Improving an antibody Fv against a Deinococcus HigB family toxin

The target was a type II toxin-antitoxin system HigB family toxin from Deinococcus.

Target sequence: MTRSHRRARVIARPKLNEFKEKYPEAADALDNWEDTVTSLSFSTFQELHAQINTVDLVNGVHLVFNIMGNRYRLITGVYWGHPAIYLKEFFTHKEYDQWSAEQRTDRAKKAAKGTKKGGK

Starting Fv, numbered sequentially along each chain: VH: DVQLVESGGGLVQPGGSRKLSCAASGFTFSKYGMHWVRQAPEKGLEWVAYIRRGDGKAYYADTVKGRFTISRDNPKNTLFLQMTSLRSEDTAMYYCARTFITGLFSVYGMDVWGAGTTVTVSS VL: DIQLTQSPASLAVSLGQRVTISCRASESVTEGGVKFLQWYQQKPGQPPKLLIYAASNLESGVPARFSGSGSGTDFSLNIHPVEEDDIAMYFCQQDYKIPYTFGGGTKLEIK

A model of the two together, with the target as the first chain:
């Protein structure tokens, strides 16, 4: 009963304010995003996705939200227990593409290094 | 009904001051960013100022920066524009307008406008 | 600052004709496929009314004879067929970056 009423928390307000200062045009959209997610109860990605069908789960640990369509990506972490959403990054479409490509390259490099080290 | 009603306009001398009010009703005012837009007689529209809903940070057109202050009183559902050092070029109809929030996490322009209040700066 | 240039400044047409109003931005207002360009109608003695948002989406209650198109820096508002109710000023507006700006307006009259 009590757990079914627990609403998401967004952590932390200073980070959200930083994003709004970085891209003032997105400020109202980010506030609307915060209202929406803090009004929700969910314990799994499937439950969240049913309520916000455009959210992605990346690498099993990041929730990525579209803000102002494809203009911005809001990168968050999640702790499912409460739940809590931790603000990480706020990128333009272009910045996100660069960041995403770097993540794939870093994973490939770590996998390659791990294979070389294991073989040697 | 969603409604915005401006007041506080009138005749003012150059260098004078005037405070405009905008009363909001029919929606949760504290959840919307708000704008002032003005229109000189027989002229186009000029964006003047924007105030965010959350922390109330404000942004201004260069033409009014340093002279005008946008503010809000969320408990009273009221938006304000404090104008100082008024010039003849500030003569206009002043509209308050609400940020248009659509779909999930998107904003596009201004969907609700008041009828306006006229400020006339006589030389 | 992004300047918006509308053309024509005014026009008069017969009922039933097609009108095309152009809006050109000094820099792109399109990003990630999203177009940050609105159209407003202002009838005499009235405040502006949102017609079209994000270049091509009709606001609720706007007749289908209005349409919008464009991308990047070049946008158009189309009215077909023109009716008496369409006598108004028309403004484009960008909210891609602050400061927000409007076009100079286009006055539509009926012959």
């Amino acid at each position: 009963m009590t757990r079914s009423h627990r609403r998401a928390r967004v952590i932390a307000r200073p980070k959200l304010n930083e994003f709004k200062e970085k891209y003032p045009e997105a400020a109202d959209a980010l506030d609307n995003w915060e209202d929406t997610v803090t009004s929700l109860s969910f314990s799994t990605f499937q439950e969240l996705h049913a309520q916000i069908n455009t959210v992605d789960l990346v690498n099993g640990v990041h929730l990525v939200f579209n803000i102002m369509g494809n203009r911005y990506r809001l990168i968050t972490g999640v702790y499912w227990g409460h739940p809590a959403i931790y603000l990480k990054e706020f990128f333009t479409h272009k910045e996100y593409d660069q960041w995403s490509a770097e993540q794939r390259t870093d994973r490939a490099k770590k996998a390659a290094k791990g294979t070389k080290k294991g073989g040697k | 009904d969603v409604q915005l009603v401006e007041s506080g306009g009138g005749l003012v001398q150059p260098g004078g001051s005037r405070k405009l009010s905008c009363a909001a009703s029919g929606f949760t005012f504290s959840k919307y960013g708000m704008h002032w837009v003005r229109q000189a007689p027989e002229k186009g529209l000029e964006w003047v100022a924007y105030i965010r809903r959350g922390d109330g940070k404000a942004y201004y057109a260069d033409t009014v920066k340093g002279r005008f202050t946008i503010s809000r009183d969320n408990p009273k559902n009221t938006l304000f524009l404090q104008m100082t050092s008024l010039r003849s070029e500030d003569t206009a109809m002043y509209y308050c307008a609400r940020t248009f929030i659509t779909g999930l996490f998107s904003v596009y322009g201004m969907d609700v406008w008041g009828a306006g209040t006229t400020v006339t700066v006589s030389s | 600052d992004i300047q918006l240039t509308q053309s024509p400044a005014s026009l008069a047409v017969s009922l039933g004709q097609r009108v095309t109003i152009s809006c050109r931005a000094s820099e792109s207002v399109t990003e990630g496929g999203v177009k940050f360009l609105q159209w407003y109608q202002q009838k005499p003695g009235q405040p502006p009314k949102l017609l079209i948002y994000a270049a091509s989406n009709l606001e609720s209650g706007v007749p289908a004879r209005f349409s919008g198109s464009g991308s990047g820096t070049d946008f158009s508002l189309n009215i077909h067929p023109v009716e008496e109710d369409d006598i108004a000023m028309y403004f484009c507006q960008q909210d891609y970056k602050i400061p927000y700006t409007f076009g100079g307006g286009t006055k539509l009259e009926i012959k």

All structures and binding effects described here came from computation rather than measurement.

Step 1. Binding after heavy-chain T99Y, in CDR-H3, was predicted to be weaker. The threonine had hydrogen-bonded to target D28 and rested against it, whereas the tyrosine found no lasting contact. The ring was probably too large to serve the aspartate as the short hydroxyl side chain had. The starting design remained the baseline.

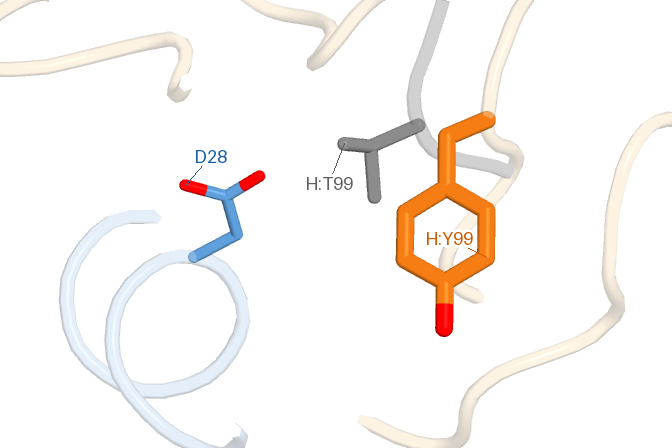
Heavy-chain T99Y beside target D28, with the old side chain gray, the new one orange and target residues blue. Throughout, dashed lines are the polar contacts of just the one model drawn; the discussion ignores those that don't recur across predictions.

Step 2. Predicted affinity for the heavy-chain L104G/F105M variant fell sharply. In CDR-H3, L104 had only grazed target I52, but F105 had lain against target N32, W33, T36, I52 and I67. Methionine kept only W33, I52 and the backbone hydrogen bond to target M68. Poorer filling of this patch was a likely cost, and glycine may also have loosened the loop. The pair was dropped.

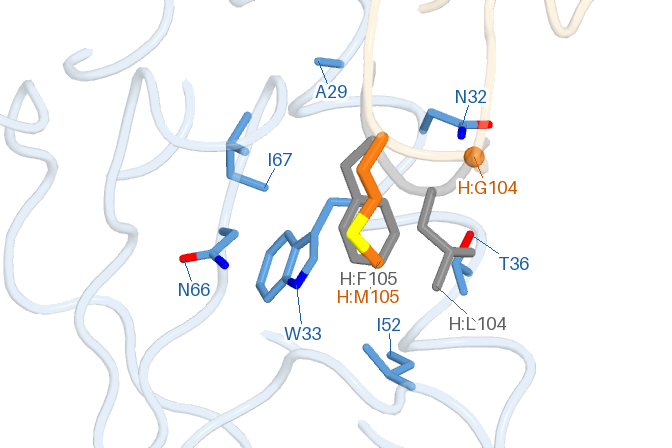
Heavy-chain L104G/F105M near target N32, W33, T36, I52 and I67.

Step 3. Heavy-chain R53Y/light-chain Y96E, computed against the baseline, came out about flat for binding. In CDR-H2, tyrosine replaced the arginine's salt bridge to target D35 with hydrogen bonds to D35 and the target D31 backbone. In CDR-L3, the new glutamate formed a salt bridge with target R71, while light-chain E31 lost its own. These exchanges may have cancelled, and neither swap was kept.

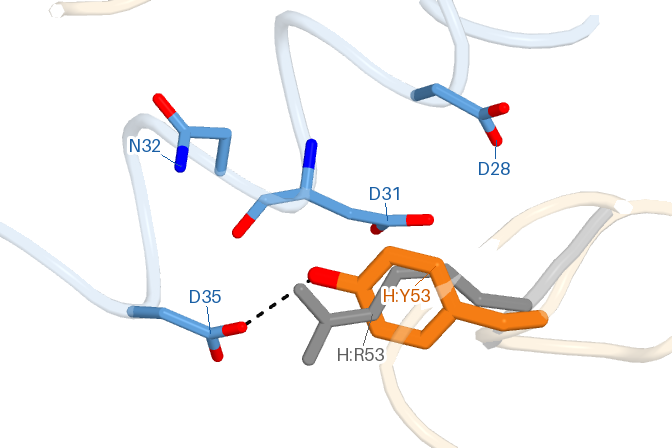
Heavy-chain R53Y near target D28, D31, N32 and D35.

Step 4. In the heavy-chain Y108F/light-chain Y96F variant, the modelled interaction with the target was strengthened. Each swap removed a hydroxyl. Heavy-chain position 108, in CDR-H3, had no stable target contact before or after, and light-chain F96 kept the tyrosine's packing and backbone hydrogen bond with target R71. The contacts did not explain the gain. Both swaps entered the baseline.

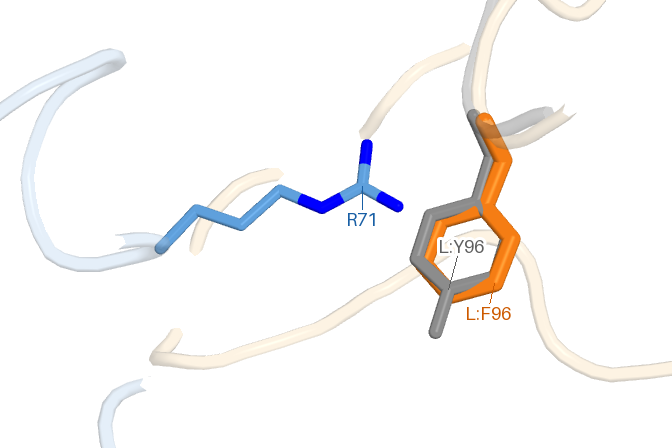
Light-chain Y96F beside target R71.

Step 5. Binding after heavy-chain K57T/light-chain F96N was expected to be weaker. In CDR-H2, the lysine had leaned on target E21, which the shorter threonine hardly reached. The asparagine traded ring packing on target R71 for another hydrogen bond, and light-chain E31 lost its salt bridge to that arginine. Either swap could have been responsible, and both were discarded.

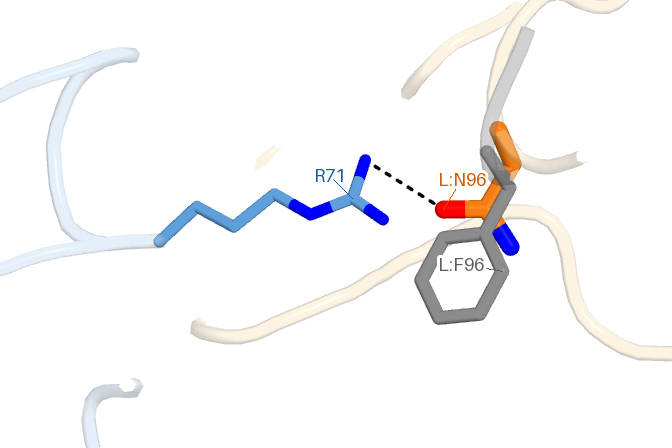
Light-chain F96N beside target R71.

Step 6. Predicted affinity for the light-chain I98S variant went down. This CDR-L3 isoleucine had sat against target P24, while serine held no consistent contact. A proline ring offers a nonpolar surface, which a small polar side chain presumably could not cover. Isoleucine stayed.

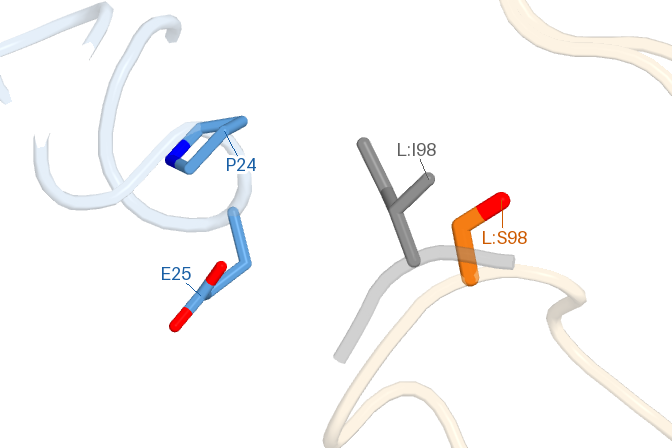
Light-chain I98S near target P24 and E25.

Step 7. The computed outcome for heavy-chain K31Q/Y59F was negative for binding relative to the baseline. Position 31, in CDR-H1, went from brushing target D35 to brushing target N32, and the CDR-H2 ring at 59 stayed on target P24. Removing a positive charge near an acidic stretch may have hurt, but the direct contacts gave no clear reason. The baseline was unchanged.

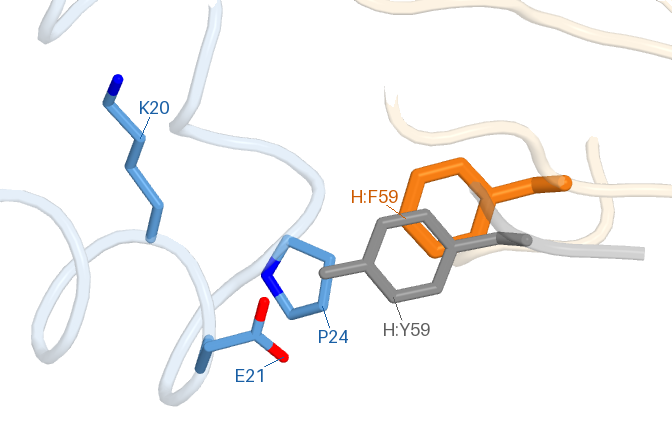
Heavy-chain Y59F near target K20, E21 and P24.

Step 8. In the light-chain V34T variant, the predicted interaction was strengthened. This CDR-L1 valine had rested on target G69, and threonine instead hydrogen-bonded to the target N70 backbone. Threonine has nearly the shape of valine but adds a hydroxyl, which plausibly suited the exposed backbone of this loop. Heavy-chain R53 also gained contacts with target D28 and N32, though it had done so in weaker variants too, and heavy-chain T99 lost its hydrogen bond to D28. The swap joined the baseline.

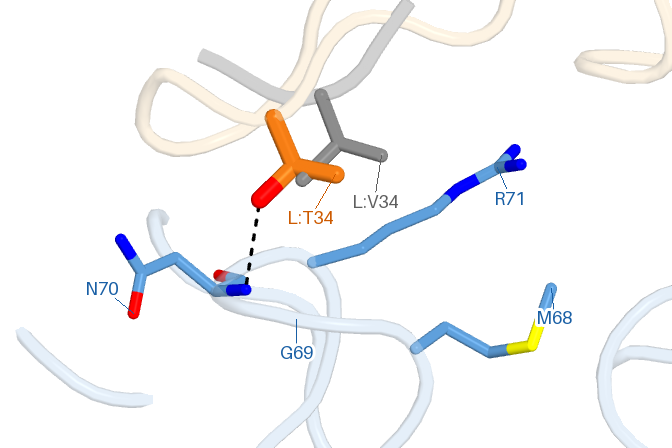
Light-chain V34T beside target M68, G69, N70 and R71.

Step 9. Binding after light-chain F36L/F96Y was predicted to be about the same. In CDR-L1, F36 had touched target M68 and R71, and leucine retained only R71. Restoring tyrosine at 96 left that position's contacts with R71 intact. The ring at 36 thus appeared dispensable, at least in this pairing. Neither swap was adopted.

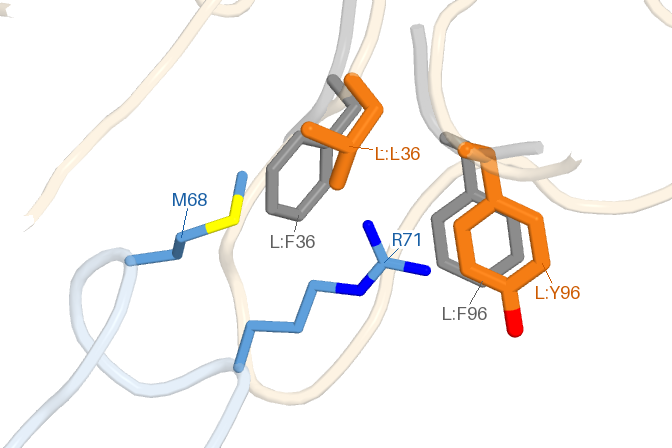
Light-chain F36L/F96Y beside target M68 and R71.

Step 10. Predicted affinity for the heavy-chain G33D variant dropped steeply. The backbone of this CDR-H1 glycine had hydrogen-bonded to target D28. Aspartate lost that bond and pressed a second negative charge against D28, and heavy-chain Y50 and R53 lost their hydrogen bonds to it as well. Repulsion and crowding probably broke up the network together. Glycine was retained.

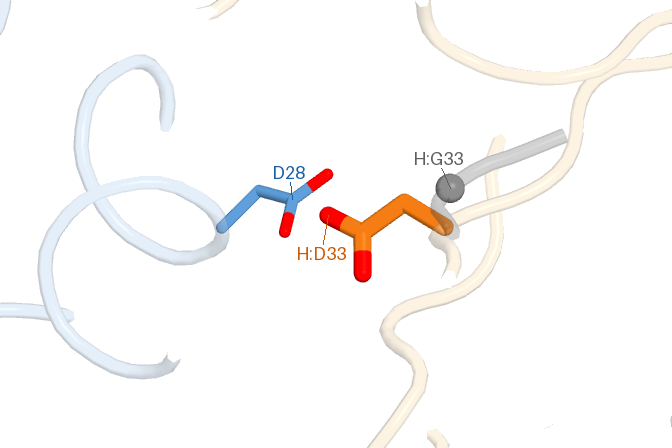
Heavy-chain G33D beside target D28.

Step 11. Computed against the baseline, heavy-chain I101V/light-chain F36M was positive for binding. Heavy-chain position 101, in CDR-H3, only skimmed target N32 with either side chain. The methionine kept contact with target M68 but left target R71, while light-chain T34 gained packing on R71 and a hydrogen bond to the M68 backbone. A flexible side chain may have let that neighbor settle, although other loop contacts were lost and neither swap was tested alone. Both were carried forward.

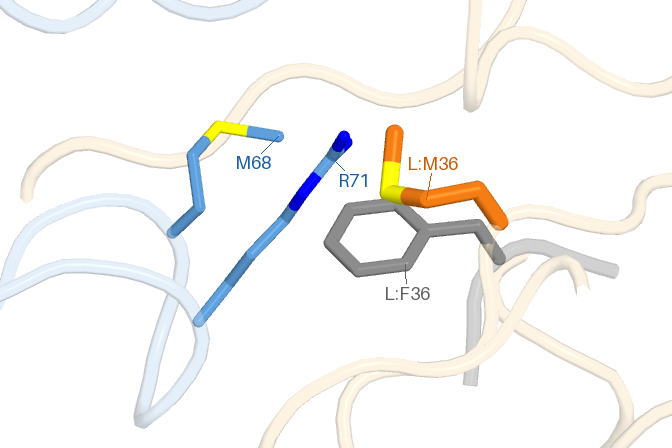
Light-chain F36M beside target M68 and R71.

Step 12. In the light-chain G32L variant, the modelled interaction was weakened. Glycine in CDR-L1 had scarcely met target N70 and H93, and leucine packed against both, so added contact did not mean improvement. The loop may have needed glycine's backbone freedom, or the polar surface may have suited leucine poorly. The baseline stood.

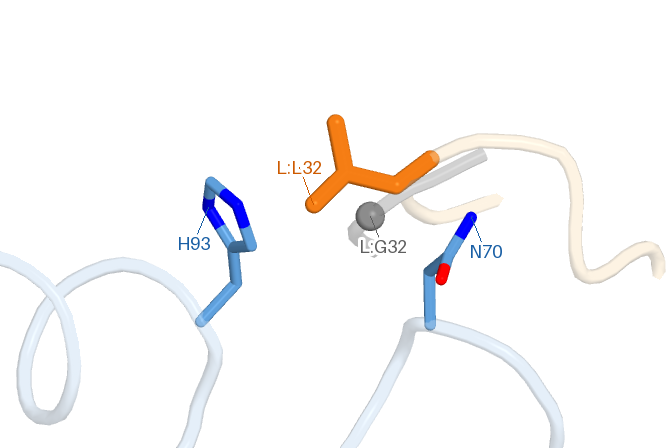
Light-chain G32L near target N70 and H93.

Step 13. Binding after heavy-chain V107P/light-chain F96Y was computed to be weaker. Proline in CDR-H3 added target A29 to the valine's contact with target M68, and tyrosine met target R71 as phenylalanine had. However, heavy-chain F105 and light-chain T34 both lost their hydrogen bonds to the M68 backbone, although heavy-chain S106 gained one. Proline may have reshaped the loop, but its effect was not isolated. Both swaps were set aside.

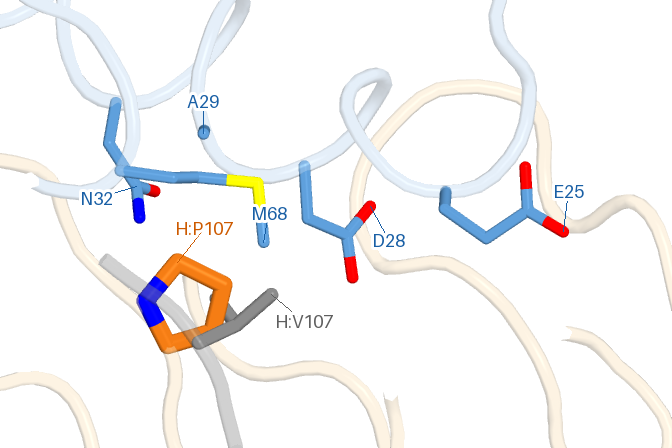
Heavy-chain V107P near target D28, A29, N32 and M68.

Step 14. Predicted affinity for the heavy-chain F105M/light-chain E31S variant declined. As in step 2, methionine gave up target N32 and T36, again suggesting that it filled the site less well than a ring. In CDR-L1, glutamate had reached target R71, T92, H93 and the K94 backbone, whereas serine reached only R71. Both losses could have mattered, and the pair was not kept.

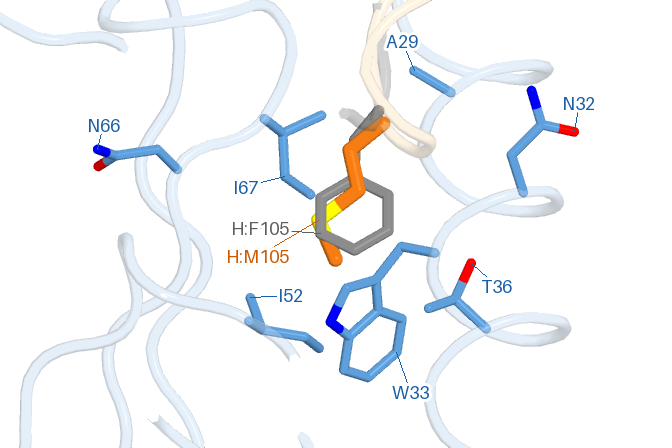
Heavy-chain F105M near target N32, W33, T36, I52 and I67.

Step 15. Heavy-chain R52T/light-chain F96S was roughly flat for computed binding against the baseline. The CDR-H2 arginine had formed a salt bridge with target E21 but also lay against the like-charged target K20. Threonine shed both and kept target A27, and heavy-chain D55 then paired with K20. Serine replaced ring packing on target R71 with a hydrogen bond. Gains and losses seemed to balance, and the baseline held.

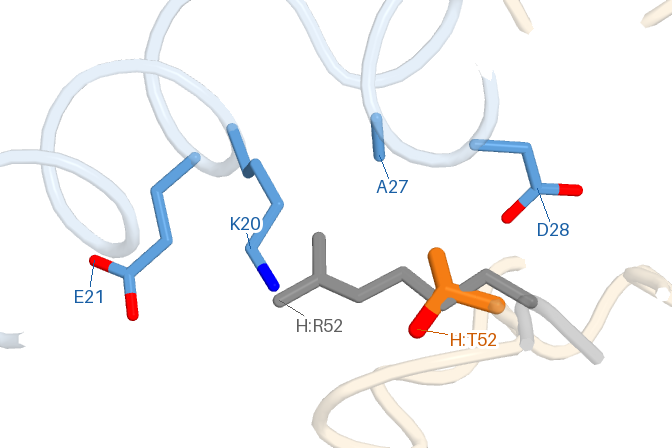
Heavy-chain R52T near target K20, E21 and A27.

Step 16. In the light-chain D95N variant, the predicted interaction was essentially preserved. This CDR-L3 aspartate had made only glancing contact with target E25 and R71, and asparagine merely added a faint touch on target M68. Charge apparently mattered little here. The swap was not taken up.

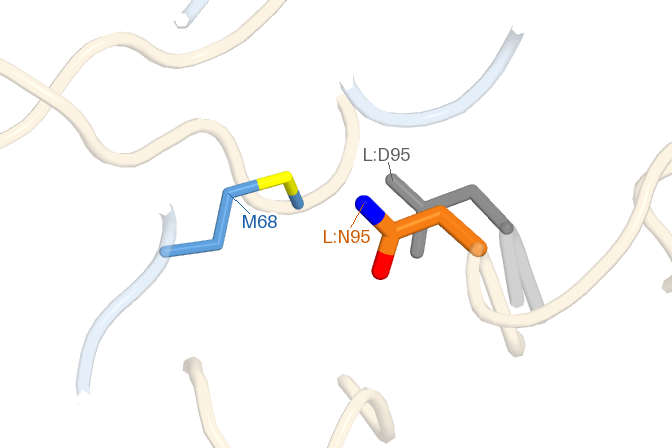
Light-chain D95N near target M68.

The best design was the baseline from step 11, carrying heavy-chain I101V/Y108F and light-chain V34T/F36M/Y96F. It was predicted to bind far better than the start, with a confidently modelled interface.

Final Fv: VH: DVQLVESGGGLVQPGGSRKLSCAASGFTFSKYGMHWVRQAPEKGLEWVAYIRRGDGKAYYADTVKGRFTISRDNPKNTLFLQMTSLRSEDTAMYYCARTFVTGLFSVFGMDVWGAGTTVTVSS VL: DIQLTQSPASLAVSLGQRVTISCRASESVTEGGTKMLQWYQQKPGQPPKLLIYAASNLESGVPARFSGSGSGTDFSLNIHPVEEDDIAMYFCQQDFKIPYTFGGGTKLEIK

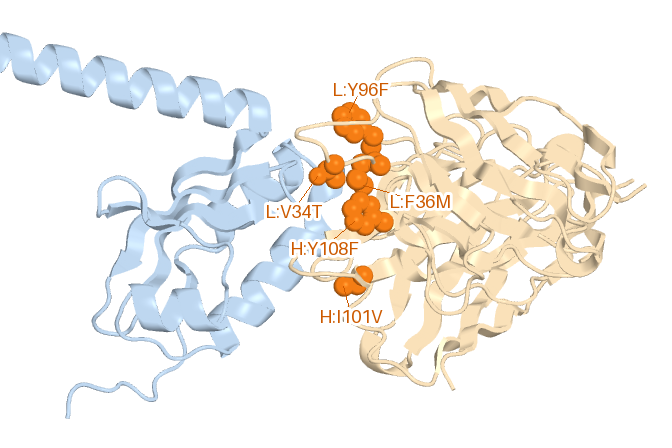
The final complex, with the target pale blue, the binder pale orange and side chains that differ from the start as orange spheres.

The predictions favored a binder that gripped both the target's helical face and its loop from M68 to R71. Target D28 called for hydrogen-bond donors, supplied by heavy-chain Y50 and the backbones of heavy-chain G33 and R53. The patch around target W33, I52 and I67 appeared to prefer the ring of heavy-chain F105, although methionine was tried only in paired swaps. Target P24 and E25 were covered by heavy-chain Y59 and hydrophobic light-chain I98. Basic heavy-chain K57 and R53 met target E21 and D35, though salt bridges could sometimes be traded for other polar contacts.

Along the target loop, the predictions favored a small hydroxyl side chain at light-chain 34, with methionine at light-chain 36 and valine at heavy-chain 107 against target M68, and the long reach of light-chain E31 toward target R71 through K94. Light-chain 96 held target R71 through its backbone in every variant, with phenylalanine in the best design. The changes to avoid, by these predictions, were an acid at heavy-chain 33, tyrosine at heavy-chain 99, leucine at light-chain 32 and serine at light-chain 98, and less certainly glycine at heavy-chain 104 or proline at heavy-chain 107.